Side-chain changes in a minibinder against Bradyrhizobium PetE

The target was the PetE protein from Bradyrhizobium, possibly a single domain of it: MKLSLFFLASATTLGLCCDPVSAKTVSISIMSGPFRFEPQSVDANPGDTITWTNTTNTQHTISPDQDGAFPEKDPIESKETYSITVPANVGPLPYHCNFHPMNATINVVKP

The starting binder had this sequence: DIEKINSEMLKELQKAAKEGGPAAIREVYRRYVRRVKNSKDFSPKEKKKAIIWFKRMMKYFLRKLQ

The predicted pose of the binder on its target:
Amino acid sequence: MKLSLFFLASATTLGLCCDPVSAKTVSISIMSGPFRFEPQSVDANPGDTITWTNTTNTQHTISPDQDGAFPEKDPIESKETYSITVPANVGPLPYHCNFHPMNATINVVKP
Amino acid sequence: DIEKINSEMLKELQKAAKEGGPAAIREVYRRYVRRVKNSKDFSPKEKKKAIIWFKRMMKYFLRKLQ
């Protein structure tokens, strides 16, 4: 009885156990020749991490087209990385650089 | 090409925003507009597109100082 209740208490934290490391990291590179986000379109689930790496020799920004859709990075320095947690709202999150003519989209999809 | 000129202008705008102010930012814009207008390397269409982009960058840095 006590052991079964202890197991049930462990099972009530089941959200932590039943979905081990379901969050993943989606990597995006900022490239030159031409300046671009690569991949330009990515699919991600709420709670995933998006990580950008600026592989270029100049600054860029990572700016959501809709203010506040996700935390802006202004600037992202040469060779710097930046990460966000994918928000809960399903749908496209288009974004751009304020310095150069480049844009991309994070497609938030349910698992 | 225009992307290279754009990147050079970015460095000058960042310096103007850090060390100068709104007037210095506007001076960078005027200088780069003049450079593109006087260039023989670009078509009229390319010049018009570049100047629109330069104005957008100037306005971005002006907003950032507010």

All structures and effects on binding were computed, not measured, and may be mistaken.

The first candidate carried Y60K. In helix 3 of the binder, Tyr60 hydrogen-bonded to the target's Asp74 and lay against its Asn98 and Phe99. The mutation was predicted to be very harmful, and no reliable complex emerged. Lysine could in principle pair with aspartate, but probably could not replace the ring's broad packing surface. The starting design remained the template.

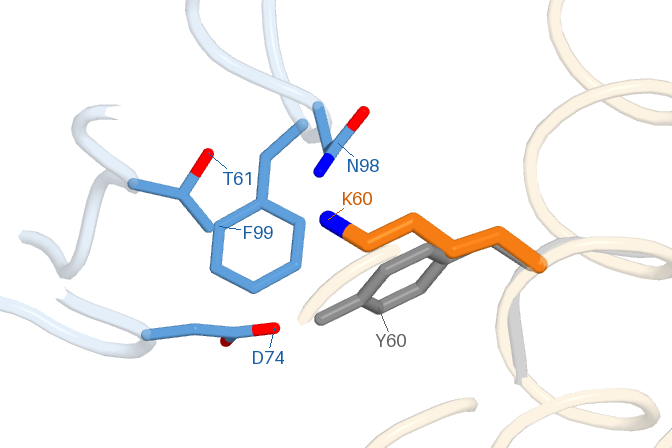
Y60K near the target's Asp74, Asn98 and Phe99, with the old side chain gray, the new one orange and target residues blue. Throughout, dashed lines are the polar contacts of just the one model drawn; the discussion ignores those that don't recur across predictions.

E3D shortened a helix 1 glutamate that only grazed the target's Pro34 and Phe35. The predicted effect was strongly positive, and this candidate became the template. Asp3 rested on Phe35 and hydrogen-bonded to its backbone. The binder's Asn6 gained a bond to the target's Phe99 backbone and Ser7 one to His100, while Trp53 exchanged its backbone bond to Phe99 for one to Cys97. The shorter acid seemed to anchor the beginning of the helix.

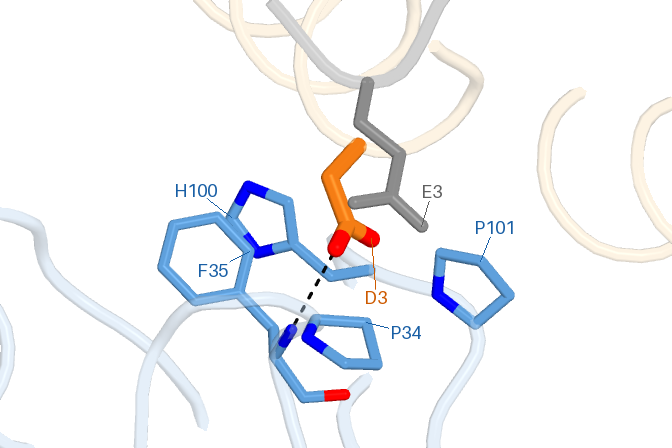
E3D with the target's Pro34 and Phe35.

W53T removed a helix 3 indole that covered the target's His100 and Pro101 and bonded to the backbone of Cys97 and His100. This candidate was less likely to bind, by the model, and was set aside. Thr53 packed on Phe99, His100 and Pro101 but made no hydrogen bond, perhaps being too short to reach the loop's backbone. A new main-chain bond between the binder's Met57 and the target's Asn98 did not compensate.

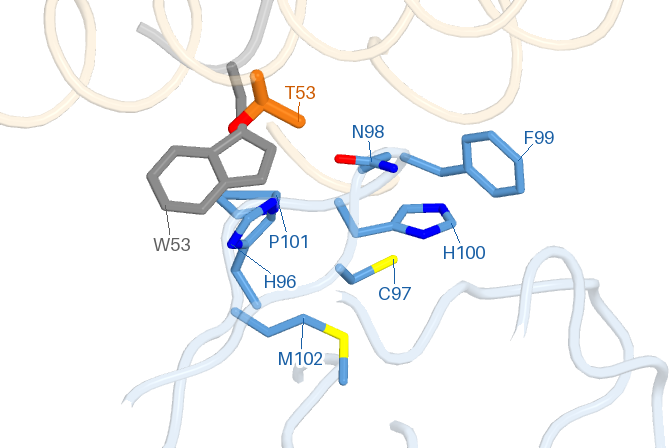
W53T beside the target's Cys97, Phe99, His100 and Pro101.

L10A+R56H+Y60E altered three binder residues: Leu10 in helix 1, which lay on the target's Phe99; Arg56 in helix 3, which lay on His96 and Asn98; and Tyr60. The combination was predicted to be harmful and was dropped. Ala10 still met Phe99, His56 merely brushed Asn98, and Glu60 kept Asn98 but lost Asp74 and Phe99. Repulsion between Glu60 and Asp74 was plausible, although no single mutation could be blamed.

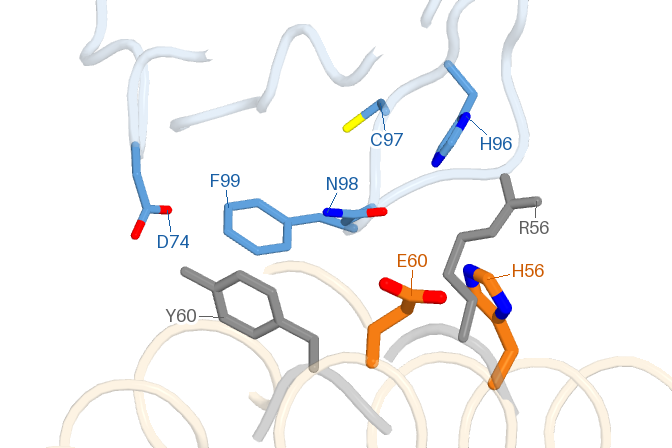
Y60E and R56H with the target's Asp74, His96, Asn98 and Phe99.

N6A took away the helix 1 amide that bonded to the target's Phe99 backbone. Its predicted effect was negative, so the template stood. Ala6 packed on His100, and the binder's Trp53 lost its bond to Cys97. Weaker polar attachment to this loop was a possible, though uncertain, cause.

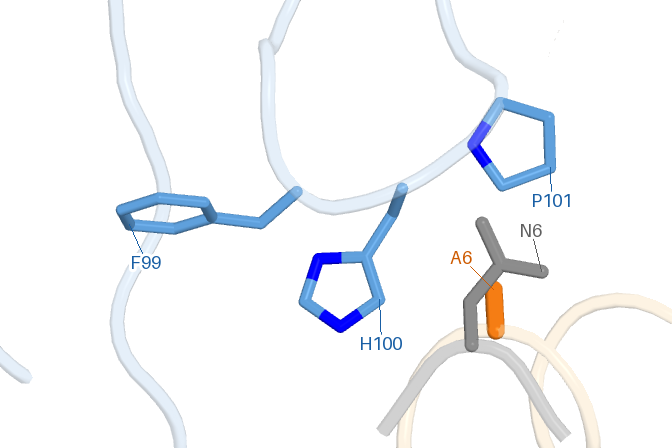
N6A near the target's Phe99 and His100.

R56N shortened the arginine lying across the target's His96 and Asn98. It was predicted to be harmless, but offered no gain and was not adopted. Asn56 had no lasting contact, suggesting that the arginine's packing was dispensable. The binder's Phe61 came onto Phe99, while the Asn6–Phe99 and Trp53–Cys97 bonds disappeared, so the loss of those bonds could not by itself explain the N6A result.

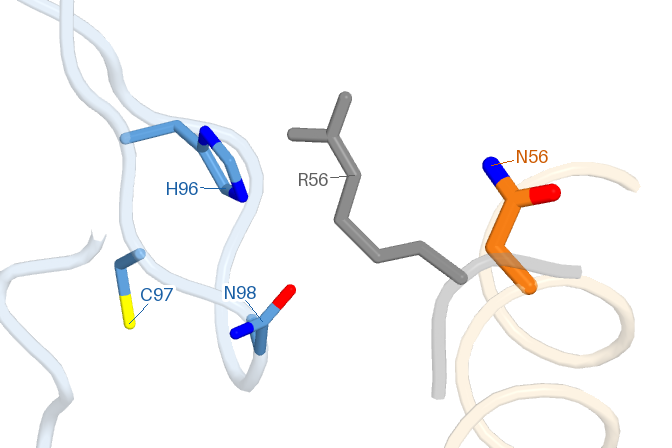
R56N beside the target's His96 and Asn98.

Y60K was then tried on the template containing Asp3, where Tyr60 still touched the target's Asp74, Asn98 and Phe99. By the model, the candidate was far less likely to bind, and it was discarded. Once more there was no dependable placement, suggesting that the improved helix 1 could not make up for the tyrosine.

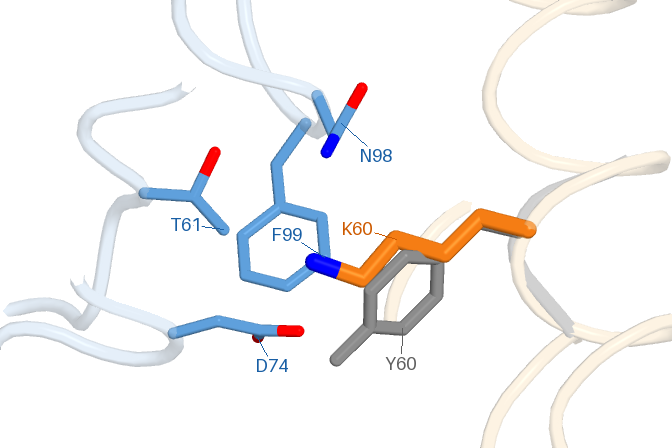
Y60K with the target's Asp74, Asn98 and Phe99.

L10Q+Q14H+R56S replaced the leucine on the target's Phe99, the helix 1 glutamine hydrogen-bonded to its Gln59, and the arginine on its His96 and Asn98. The predicted effect was strongly negative, and the template was retained. The binder could not be placed with confidence. A polar amide against Phe99 may have been costly, but the mutations were not tested separately.

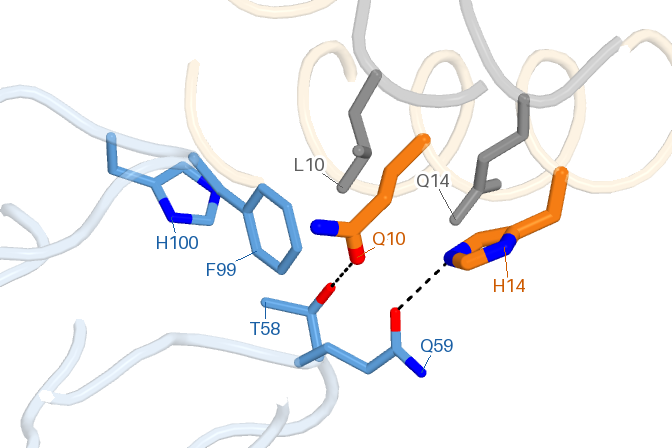
L10Q and Q14H near the target's Gln59 and Phe99.

L10F put an aromatic ring where the binder's leucine met the target's Phe99. This was predicted to be very harmful and was not kept. No convincing complex formed. Although aromatic rings often pack well together, the space here may have suited only a smaller, aliphatic side chain.

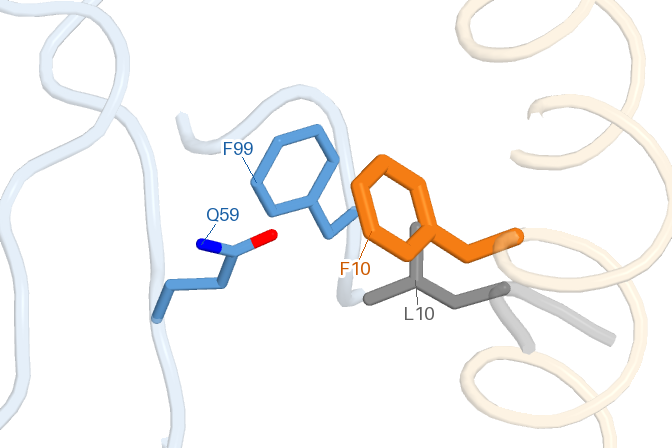
L10F with the target's Gln59 and Phe99.

L10P exchanged the same Phe99-facing leucine for proline. The candidate was much less likely to bind, by the model, and was rejected. Pro10 still touched Phe99, and helix 1 found new bonds to the target's Asn57, Thr58 and His100, but Asp3 left Phe35. Proline lacks the amide hydrogen that a helix needs, and probably distorted this one.

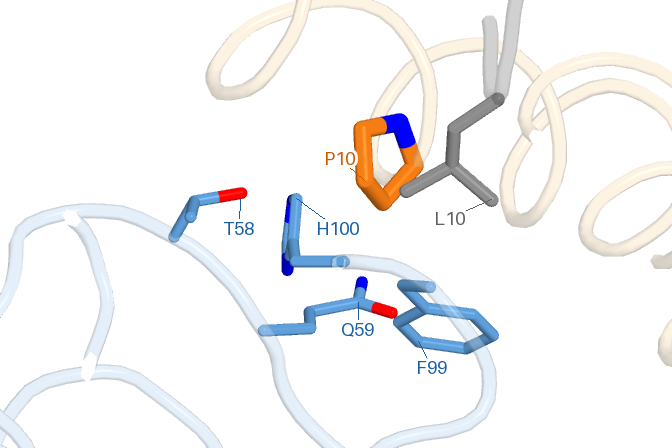
L10P beside the target's Thr58, Phe99 and His100.

D3N+Q14K+R56K changed the binder's contacts with the target's Phe35, Gln59 and His96–Asn98 stretch, respectively. Together the mutations had a large negative predicted effect and were abandoned. No trustworthy pose remained to inspect. Neutralizing Asp3 may have weakened its hold on the Phe35 backbone, but either lysine could also have contributed.

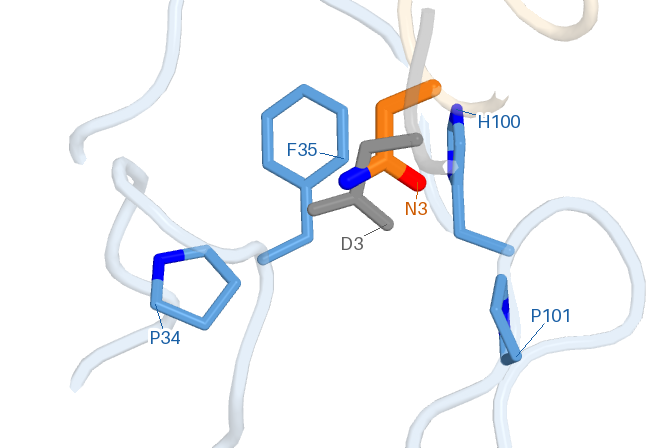
D3N near the target's Pro34 and Phe35.

M57R replaced a helix 3 methionine that packed on the target's Phe99. The mutation was predicted to be highly harmful, leaving the template unchanged. The model found no secure arrangement, plausibly because a bulky charged group fitted poorly in the nonpolar packing around that ring.

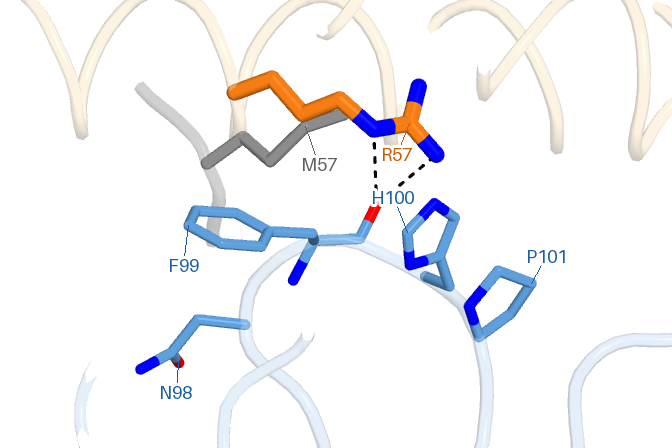
M57R with the target's Asn98, Phe99 and His100.

K49I altered a helix 3 lysine that rested on the target's Pro101. This candidate was more likely to bind, by the model, and became the template. Ile49 kept the contact, and the binder's Trp53 gained packing on Phe99. A branched hydrocarbon probably matched the proline ring better than a flexible, charged chain had.

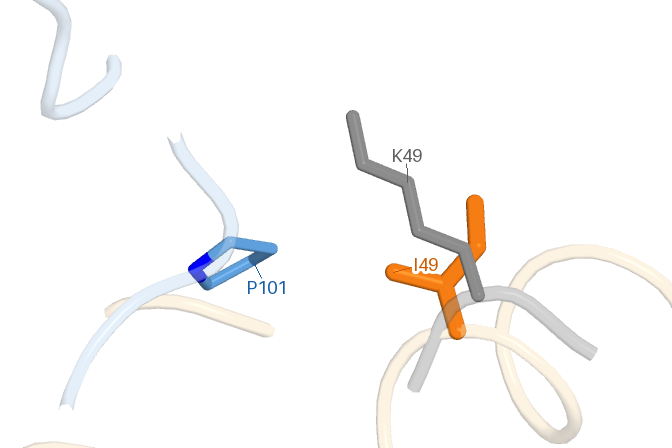
K49I and the target's Pro101.

M57Y introduced a phenol in place of the methionine against the target's Phe99. The predicted effect was strongly negative, and Met57 was retained. Tyr57 packed on Phe99 and bonded to His100, but the binder shifted: its Ile2 left Pro101, and Asp3 and Asn6 lost their backbone bonds to the target. The rigid ring apparently needed more room than the site allowed.

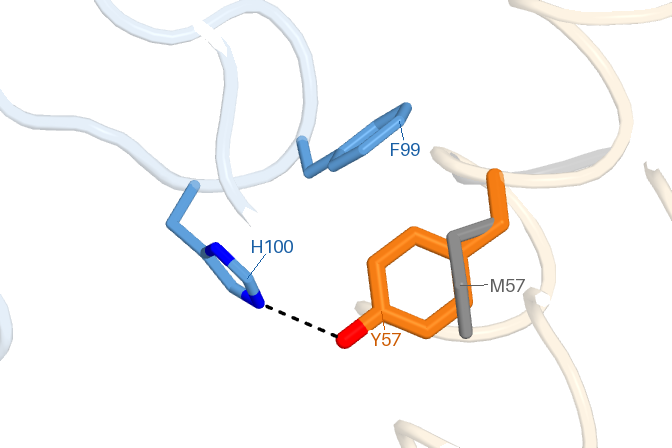
M57Y near the target's Phe99 and His100.

I2E+W53R+R56L replaced the helix 1 isoleucine on the target's Pro101, the tryptophan spanning its Phe99 to Pro101, and the arginine on its His96 and Asn98. The set was predicted to be very harmful and went no further. With no reliable pose, the cause stayed unresolved, though placing charged groups around the nonpolar Pro101 was one possibility.

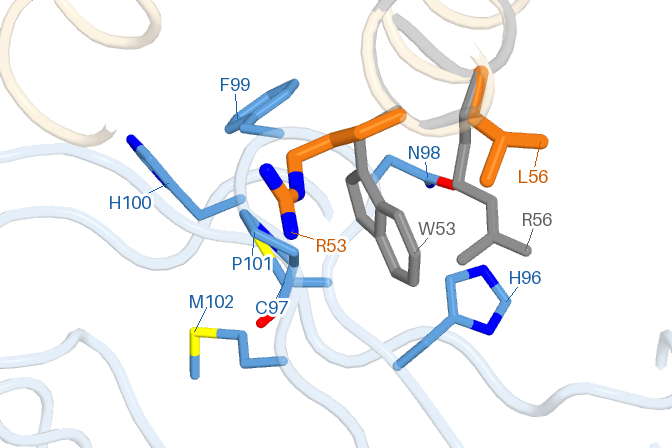
W53R and R56L along the target's loop region from His96 to Pro101.

W53N put a small amide in place of the indole, which packed on the target's Phe99, His100 and Pro101 and bonded to the Cys97 and His100 backbone. The predicted effect was neutral, and the template stayed. Asn53 packed on His100 and Pro101 and bonded to the Phe99 backbone, while the binder's Arg56 took over the bond to Cys97. Taken with the threonine result on the earlier template, this suggested that reaching the backbone mattered more than bulk.

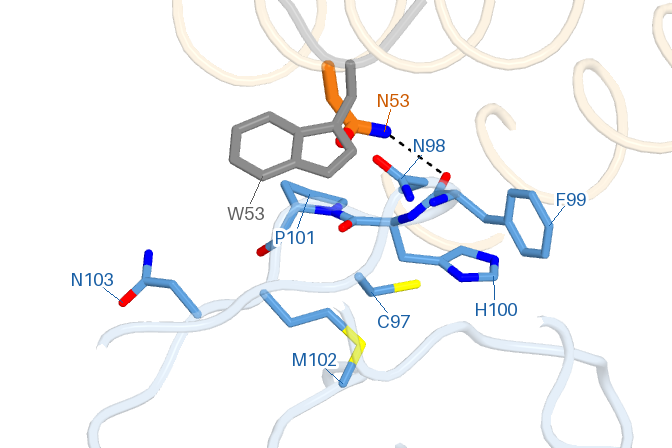
W53N with the target's Cys97, Phe99, His100 and Pro101.

N6A+S7D+W53N combined two earlier mutations with a change at the binder's Ser7. In the template, Asn6 bonded to the target's Phe99 backbone, Ser7 to His100, and Trp53 to the Cys97 and His100 backbone. The combination was predicted to be helpful and became the template. Asp7 hydrogen-bonded to Thr58 and His100 and packed on Phe35 and Thr58, whereas Ala6 made only glancing contact. Asn53 bonded to the Phe99 backbone and Arg56 to that of Cys97, and the binder's Phe61 settled on Phe99. The aspartate's bridge between target loops was an attractive explanation, but S7D was never tested alone, and the mutations may have depended on one another.

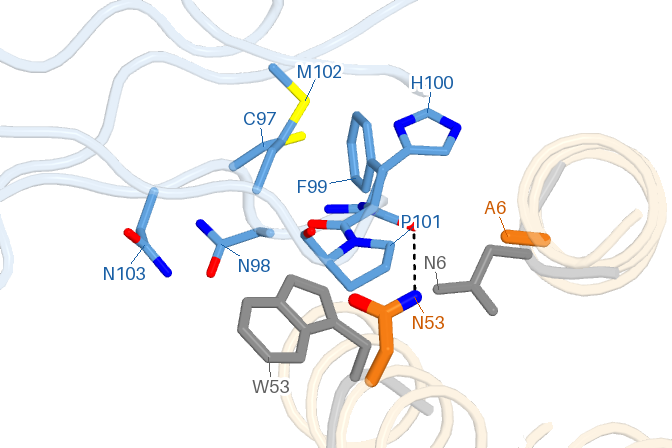
W53N and N6A beside the target's Phe99, His100 and Pro101.

D3P replaced the aspartate that lay on the target's Phe35 and bonded to its backbone. By the model, this candidate was far less likely to bind, and it was not adopted. Pro3 preserved the packing but not the hydrogen bond, which implied that the polar link supplied much of this position's value.

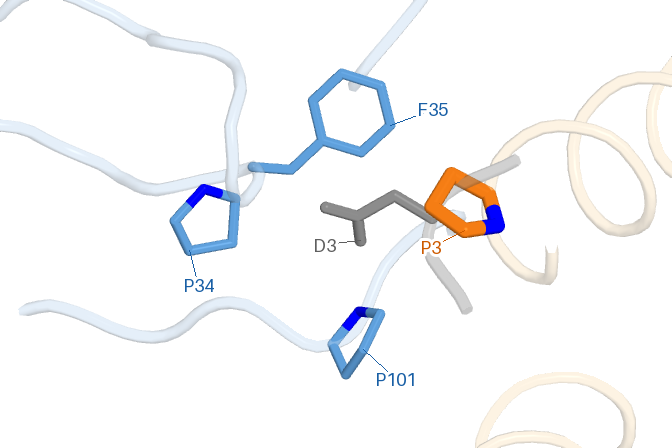
D3P near the target's Pro34 and Phe35.

The best design overall carried E3D+N6A+S7D+K49I+W53N. It had a confidently modelled interface and was predicted to be far more likely to bind than the starting binder.

Its sequence was: DIDKIADEMLKELQKAAKEGGPAAIREVYRRYVRRVKNSKDFSPKEKKIAIINFKRMMKYFLRKLQ

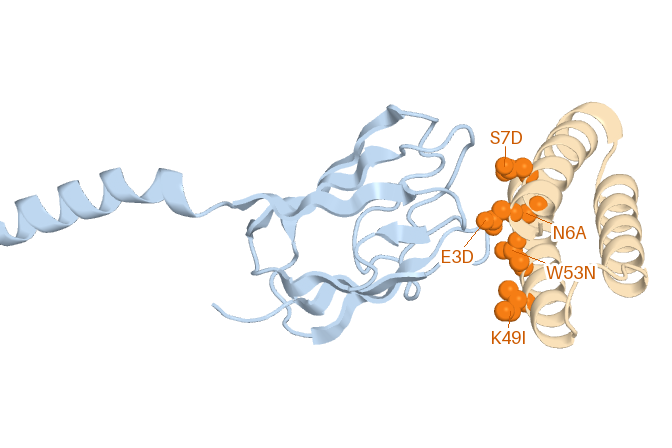
The final complex, with the target pale blue, the binder pale orange and side chains differing from the start as orange spheres.

The predictions favored a binder that surrounded the target's Phe99 with Leu10, Met57, Tyr60 and Phe61, and met Pro101 with a nonpolar residue such as Ile49. Around this core they favored short polar side chains: Asp3 at the Phe35 backbone and, as part of a combination, Asp7 between Thr58 and His100 and Asn53 at the Phe99 backbone. The binder's Tyr60 and Lys64 engaged the target's Asp74, the latter through a salt bridge, and Gln14 bonded to Gln59, although neither Lys64 nor Gln14 was varied alone. Arg56 appeared replaceable before it acquired its bond to Cys97. The changes to avoid, by the model, were aromatic rings at binder positions 10 and 57, arginine at 57, lysine at 60, proline at 3 or 10, and a side chain at 53 unable to hydrogen-bond to the target's backbone.